Target, an AIG2-like gamma-glutamylcyclotransferase domain protein from Pirellulaceae: MAHEITPFFAYGTLKRGEEREKLWPARPLTVVTAFTQGRLYELGEYPGLVHGEDRIQGELWIFKHRDAANVLKALDEIEGYPRLYGREELPCETFDGQEISATTYLYADPDKLTDERRILPDENGVVVWKRQSIW

Starting binder, a nanobody: QVQLQESGGGLVQAGGSLRLSCKASGITLSSLVATWYRQAPGKERELVALIEGDIIILTVDSVKGRFTISRDNVQNTVYLEMNNLKPEDTAVYYCNAHADDDDPQYWGQGTQVTVSS

Structure prediction before any mutation:
Amino acid sequence: MAHEITPFFAYGTLKRGEEREKLWPARPLTVVTAFTQGRLYELGEYPGLVHGEDRIQGELWIFKHRDAANVLKALDEIEGYPRLYGREELPCETFDGQEISATTYLYADPDKLTDERRILPDENGVVVWKRQSIW
Amino acid sequence: QVQLQESGGGLVQAGGSLRLSCKASGITLSSLVATWYRQAPGKERELVALIEGDIIILTVDSVKGRFTISRDNVQNTVYLEMNNLKPEDTAVYYCNAHADDDDPQYWGQGTQVTVSS
């Protein structure tokens, strides 16, 4: 059955308030805070997500079905799919406990990631990427 | 002819509760995306909750834990249960339903919710 909405999980520069937020090619129906399992790395100007057991905080960007192909095409270009990032459907959980599978971009070569680049969980066990401010 | 009719609005004290109803005729809501929007004076209309089938149920961050969307397929009705209401929840609340953006979207007339401090 075709779904009437299509969710994407954003954990990096595409999040609200981050550098690439304006690059989404359509207006979402809504954006909500959500979590997935993984391991997150700081890569300088952007993060990389790989499979793992950490609780990763990001956002579900919810689009109408008619926008889904256009959004996917734009994100593939932005993320350099498939060479720089691959993509998978990952289970995500909202604050209210709703589980929704969402298209998520994963860093394509985890062997290039070092332990010193890993973003560590905070005191609540949550990993979140934020652009570091010089000021 | 397709109609959506909201009811259940009114004046309530802060901390109170209301349940809005959106009854459909002329279409069957169980196969559609149903959405509650609200519009406060001088502000843009904003989505507050969405339900697709019995599978996808979302509320926006600003109302999480306080608002719950649900559906009764026998009554062909979508509900918005609003708890712990705040003055900033004051708005006209609209029900919307659609299956595809290329097809007509259906809107109710709106129901006023006013939360006094």

The site spans the target's N-terminal H3, E4 and I5, strands carrying L29, T30, T33, I62, Q98 and I100, loop residues R16, F95 and D96, and helical R66. The binder meets it mainly through CDR2 and framework residues, with single contact points in CDR1 and CDR3. Numbering is sequential along each chain and follows no antibody scheme. Every structure and outcome here is computed, not measured.

The first design, E52K/I57T/D101E, edits CDR2 and CDR3. Binder E52 lies against target H3 and E4 and hydrogen-bonds to the E4 backbone, I57 grazes target Q98, and D101 rests on target R66, bonding to it through the backbone. Looking at the three together, the predicted binding verdict is unfavorable, and the start remains the running best. The model finds no reliable pose, so the loss cannot be traced to any one edit.

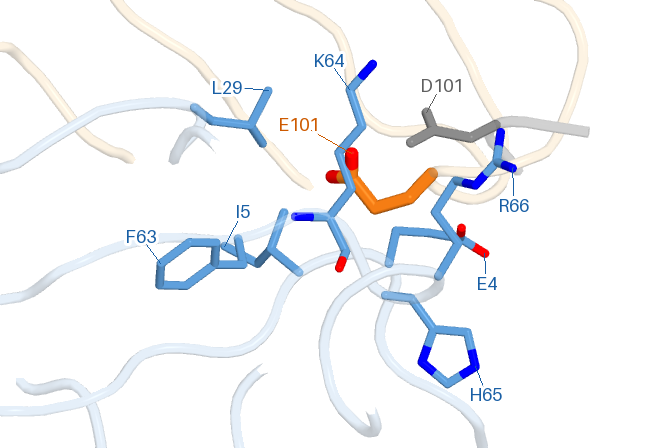
D101E, laid onto the earlier pose, with the old side chain in gray, the new in orange, and target residues including K64, H65 and R66 in blue. Here and below, any dashes link polar atoms that lie close in one sampled model; only those that persist from model to model count as bonds in the text.

L58W replaces a CDR2 leucine that sits against target I62 and I100. The change is predicted to destabilize binding. No dependable pose emerges, but an indole may be too bulky for the space beside these isoleucines.

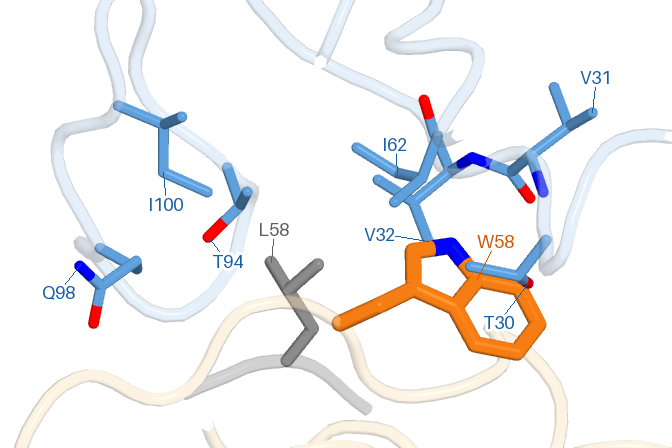
L58W, laid onto the earlier pose, near target V32, I62 and I100.

Next, D101E alone lengthens the CDR3 aspartate that rests on target R66. This edit is predicted to disfavor binding, and the placement is uncertain. Since the charge is unchanged, side-chain length or loop shape probably matters here. The edit could account for the first design's loss, leaving E52K and I57T unjudged.

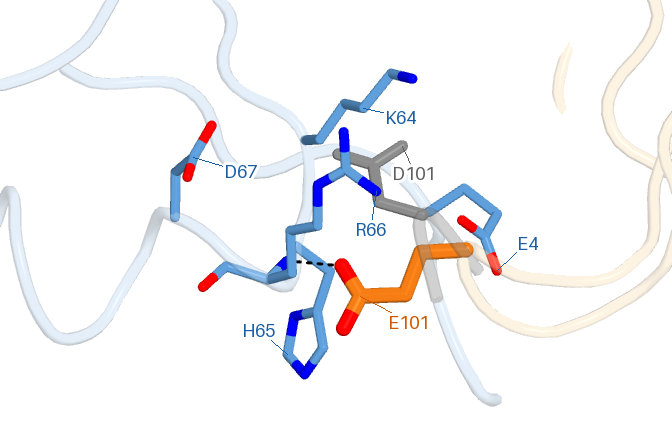
D101E beside target H65, R66 and D67.

D102L changes the neighboring aspartate, which only brushes target R66. Predicted affinity is lower than for the running best. The complex is not confidently modelled, and so slight an original contact explains little, though leucine may be ill suited to a polar stretch of loop.

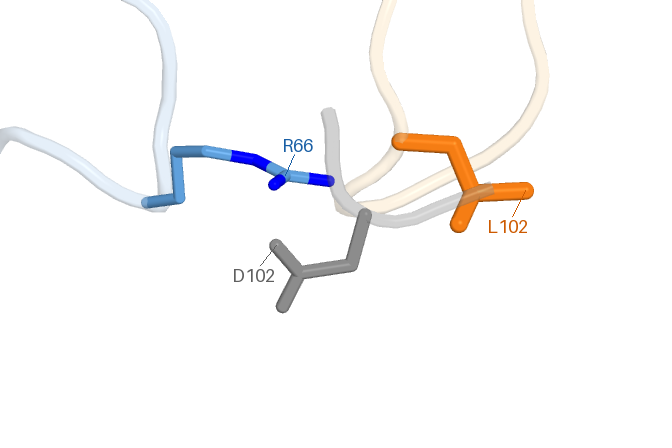
D102L near target R66.

E52L puts a hydrocarbon side chain in place of the CDR2 glutamate that contacts target H3 and E4. With this edit, the complex is expected to form less readily. There is no trustworthy pose to inspect, but leucine cannot make the glutamate's hydrogen bond to the target backbone, which may be the cost.

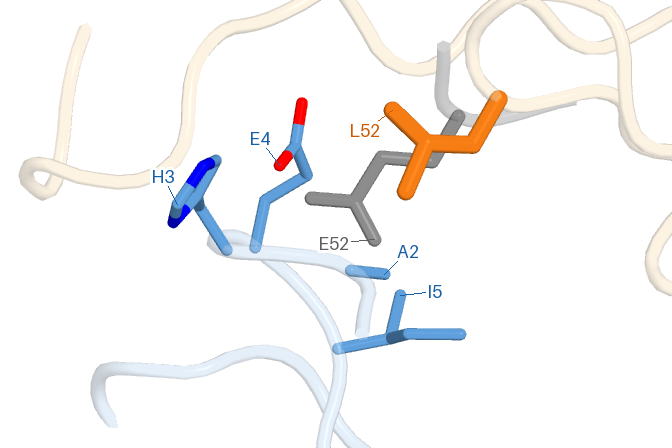
E52L beside target H3, E4 and I5.

I56M changes a CDR2 isoleucine that leans on target I5. The predicted verdict is favorable, and this design becomes the running best. M56 keeps I5 and also reaches target P7 and I100, while binder D61 gains contact with target V32. A longer, flexible side chain plausibly covers more of this nonpolar surface.

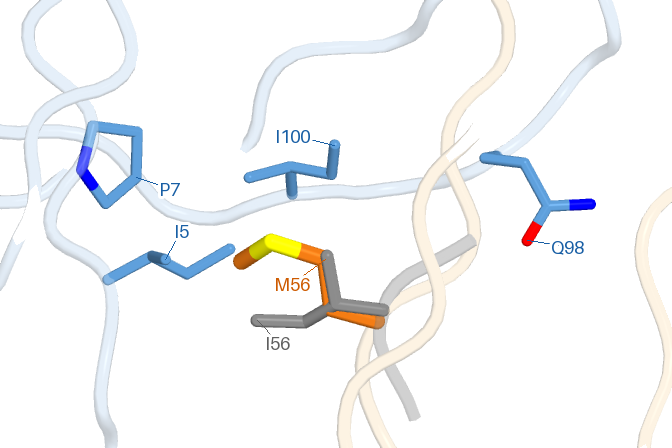
I56M among target I5, P7 and I100.

H98W enlarges a CDR3 histidine that has no consistent contact with the target. The change is predicted to stabilize binding and is carried forward. W98 lies against target E4, I5, L29 and K64. Its broad ring probably fills unused space, covering both the hydrophobic residues and the aliphatic stems of the charged ones.

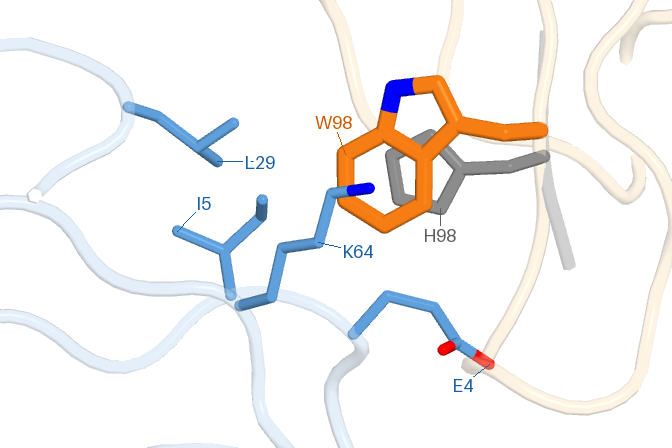
H98W against target E4, I5, L29 and K64.

V33K/I57G alters the CDR1 valine, now touching target E4 and I5, and the CDR2 isoleucine, now resting on target Q98. The pair is predicted to disfavor binding strongly. K33 touches I5 but forms no salt bridge with E4, G57 scarcely reaches Q98, and binder W98 loses I5. A charge beside nonpolar surface and the removal of a packing side chain could each contribute.

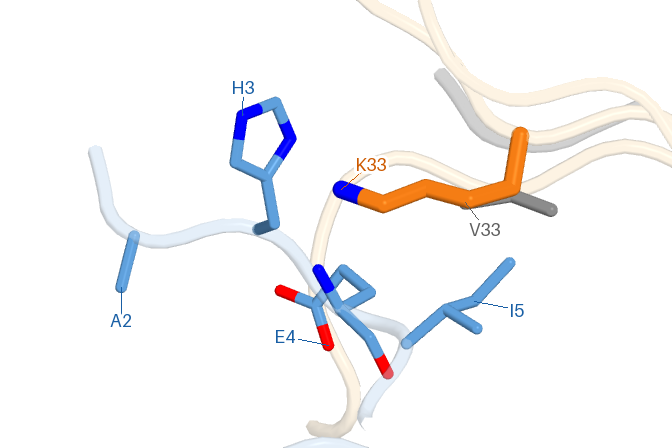
V33K near target H3, E4 and I5.

T59I/D101G replaces the CDR2 threonine that hydrogen-bonds to target D96 and the CDR3 aspartate that lies on target R66. Predicted affinity falls far below that of the running best. No convincing pose results. Isoleucine has no hydroxyl to offer D96 and glycine no side chain to offer R66, so either loss may matter.

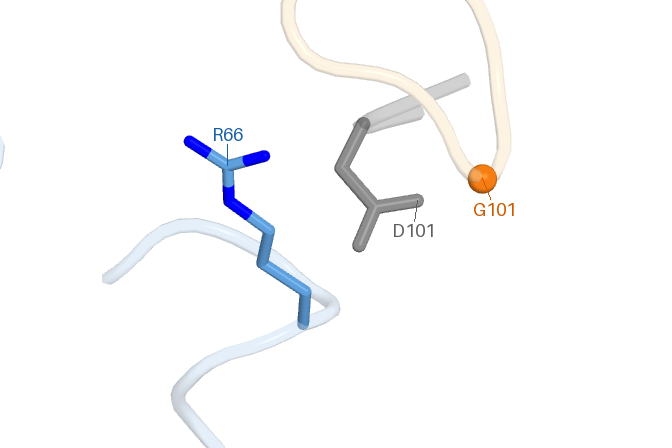
D101G near target R66.

In L50W/D100T, the CDR2 leucine starts against target I5, while the CDR3 aspartate bonds to target E4 through its backbone, despite their like charges. The complex is expected to form much less readily. Its geometry is unresolved; a second tryptophan might crowd I5, where binder W98 already sits, but D100T may share the blame.

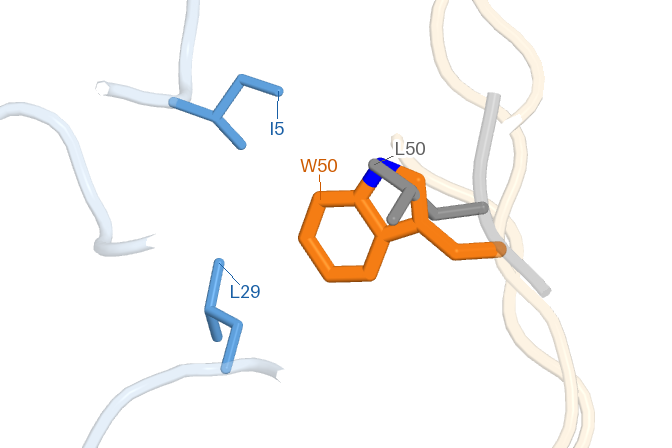
L50W near target I5 and L29.

T59I/D100Y again removes the binder hydroxyl that bonds to target D96, along with the aspartate close to target E4. The predicted verdict on this pair is unfavorable. I59 only skims target V32 and D96, Y100 keeps the backbone bond and lies against E4, and binder V33 loses target I5. Relieving the charge clash apparently does not offset the lost contacts.

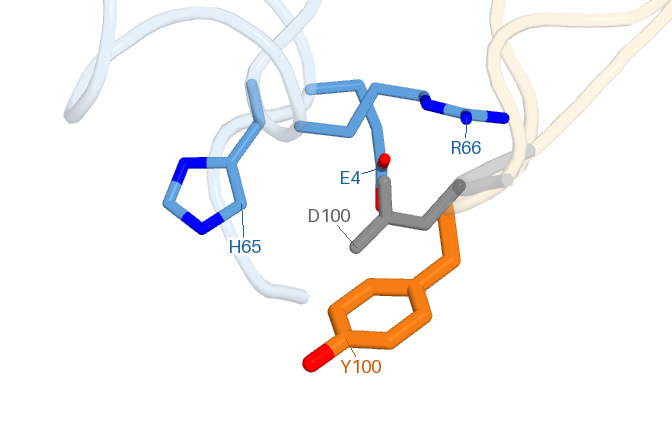
D100Y beside target E4, H65 and R66.

L58F/A99V/D100G changes the binder leucine now touching target V32 and I62, the CDR3 alanine at the edge of target E4, and the aspartate bonded to E4. The combination is predicted to destabilize binding. F58 reaches target I5, I62, T94 and I100, yet binder V33 and L50 both lose I5, and V99 and G100 hardly meet E4. The ring may displace its neighbors, though the lost backbone bond is another candidate.

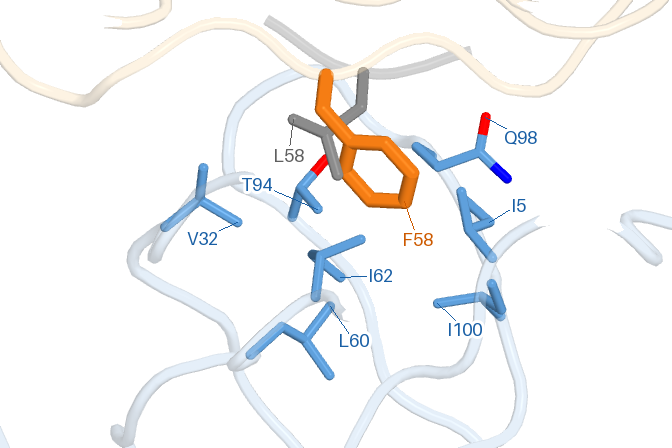
L58F among target I5, I62, T94 and I100.

L58I/A99S changes the same leucine, on target V32 and I62, and the same alanine, just within reach of target E4. These edits are predicted to favor binding, and both enter the running best. I58 contacts target V32 and I100, while S99 remains marginal. Binder V33 loses target I5, and binder E52 comes close to the like-charged E4. A compact, branched side chain may fit position 58 well, but the contacts do not clearly explain the gain.

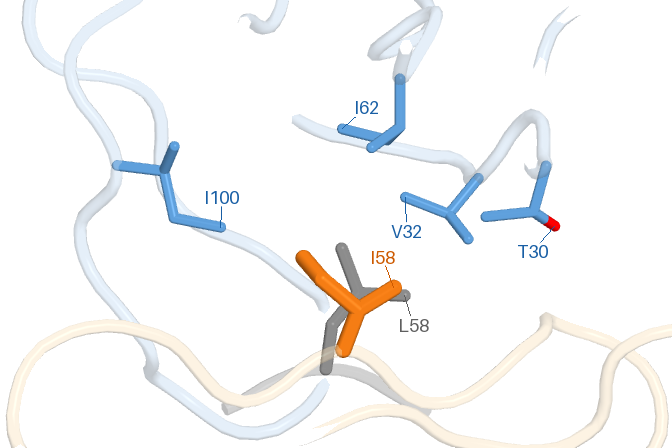
L58I near target V32, I62 and I100.

L50F/D100S changes a binder leucine that now only grazes target I5 and L29. Binder D100, still bonded to target E4, now also touches target H65 and forms a salt bridge and a backbone-directed hydrogen bond with target R66. Predicted affinity is lower than for the running best. F50 meets target I5 and I62, binder I58 also gains I62, and S100 hydrogen-bonds to E4 but leaves H65 and R66. Losing those helix contacts may outweigh the added packing.

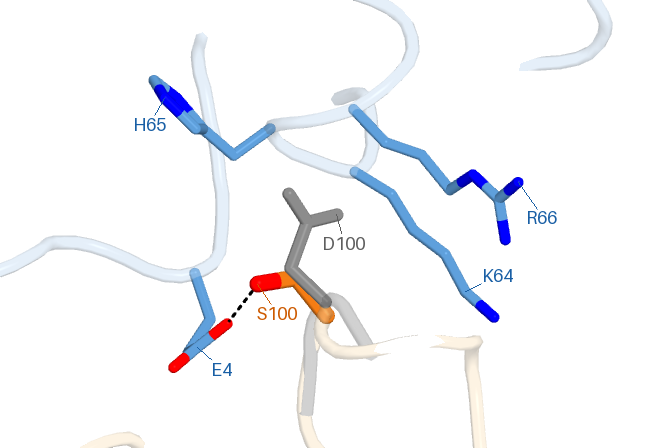
D100S near target E4, H65 and R66.

E52S/W98Y shrinks the binder glutamate at target H3 and E4 and the tryptophan spanning target E4, I5, L29 and K64. The complex is expected to form less readily. S52 gives up the hydrogen bond and barely reaches E4 and I5, while Y98 retains only L29 and K64. Binder D103 gains a salt bridge to target R66, but that seems not to compensate for the thinner coverage of the N-terminal segment.

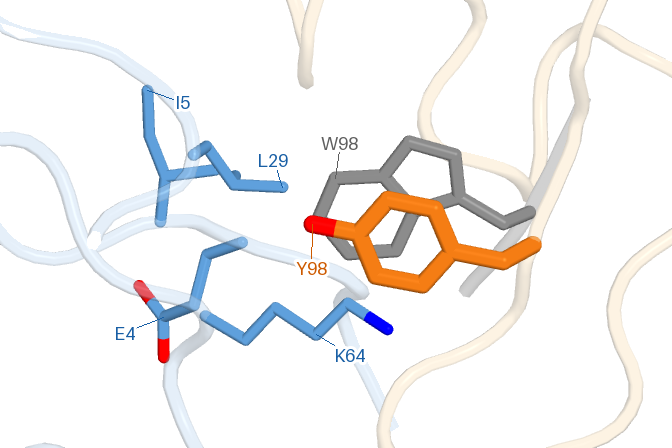
W98Y beside target E4, I5, L29 and K64.

E52K/M56L/Q105E alters the binder glutamate close to target E4, the methionine on target I5 and I100, and a CDR3 glutamine that just brushes target K64. The predicted verdict is favorable, and all three edits are carried forward. K52 forms a salt bridge with E4, E105 forms one with target K64, and both K52 and L56 touch target A2. L56 keeps I5, and binder I58 trades target V32 for I62. Better charge pairing is a plausible reason, though no edit is isolated. E52K also appeared in the first design, where D101E may have masked its effect.

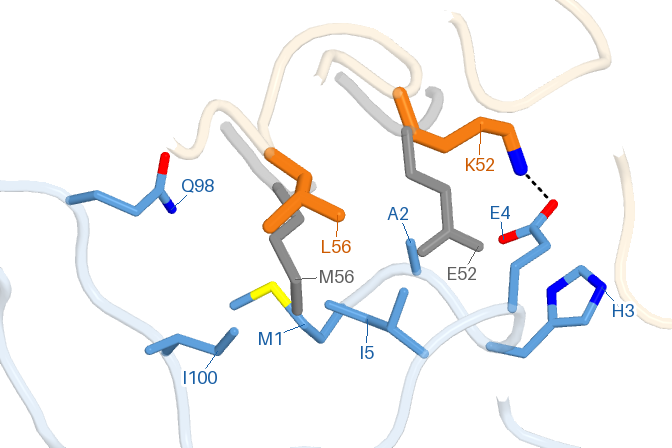
E52K and M56L near target A2, E4, I5 and I100.

G53T/I55G edits a CDR2 glycine with no lasting target contact and an isoleucine whose backbone bonds to target Q98. The pair is predicted to stabilize binding and becomes the running best. T53 lies against target E4 and hydrogen-bonds to it through both side chain and backbone, while G55 only skims Q98. Binder K52 loses its salt bridge and A2 contact but gains target I5, L56 moves from I5 to target I100, and binder D100 bonds to the E4 backbone. The new bonds around E4 probably drive the gain, perhaps helped by glycine's flexibility.

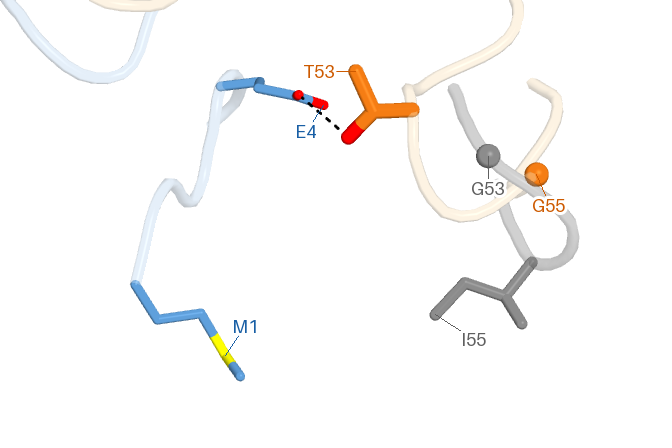
G53T and I55G with target M1 and E4.

L50I/I58M/D100K changes the binder leucine at the fringe of target L29, the isoleucine on target I62, and the aspartate now bonded to the backbone of target H3 and E4. Together they are predicted to disfavor binding strongly. I50 barely meets target I5, M58 contacts target I62 and T94, and binder T59 regains its bond to target D96. K100 touches target A2 and E4 without a salt bridge, and binder T53 loses its backbone bond to E4. Disrupted hydrogen bonding along the N-terminal segment is a likely cause.

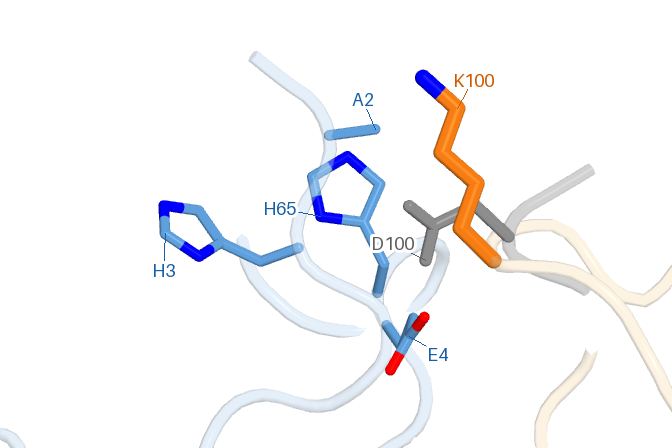
D100K near target A2, H3, E4 and H65.

The best design overall is the one completed by G53T/I55G. Relative to the start it carries E52K/G53T/I55G/I56L/L58I/H98W/A99S/Q105E, and it is predicted to bind far better, with a confidently modelled interface.

Final binder: QVQLQESGGGLVQAGGSLRLSCKASGITLSSLVATWYRQAPGKERELVALIKTDGLIITVDSVKGRFTISRDNVQNTVYLEMNNLKPEDTAVYYCNAWSDDDDPEYWGQGTQVTVSS

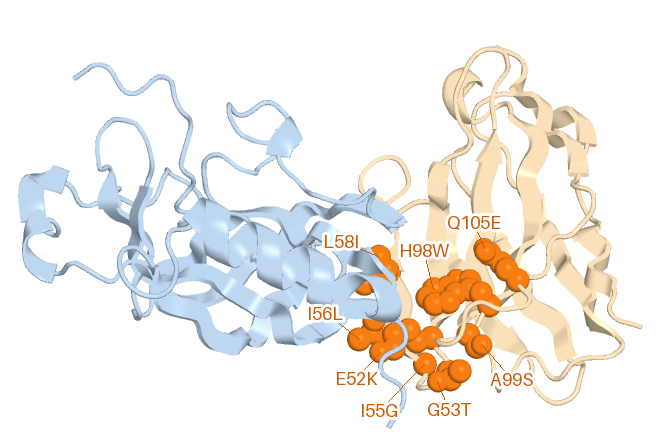
The whole final complex, with the target in pale blue, the binder in pale orange, and side chains that differ from the start as orange spheres.

The predictions favor a binder that holds the target's N-terminal segment with hydrogen bonds and covers the adjacent nonpolar surface. Binder K52, T53 and D100 supply the bonds to target H3 and E4, and V33 adds packing. Tryptophan at binder 98 spans target E4, I5, L29 and K64. Medium-sized aliphatic side chains at binder 56 and 58 suit target I100 and I62, and the backbone of binder I57 bonds to target Q98. An acid at binder 105 pairs with target K64. The unedited framework carries the rest: E44 and D61 form salt bridges with target R27 and R16, D61 also bonds to target T33, L47 covers target L29 and T30, and the binder's own K64 rests on target F95.

The predictions argue against tryptophan at binder 58, leucine at 52 or 102, and glutamate at 101, each unfavorable alone. Replacing binder V33, L50, T59 or D100 also accompanies losses, although always alongside other edits. Around target E4, they favor well-placed hydrogen bonds over simply adding positive charge.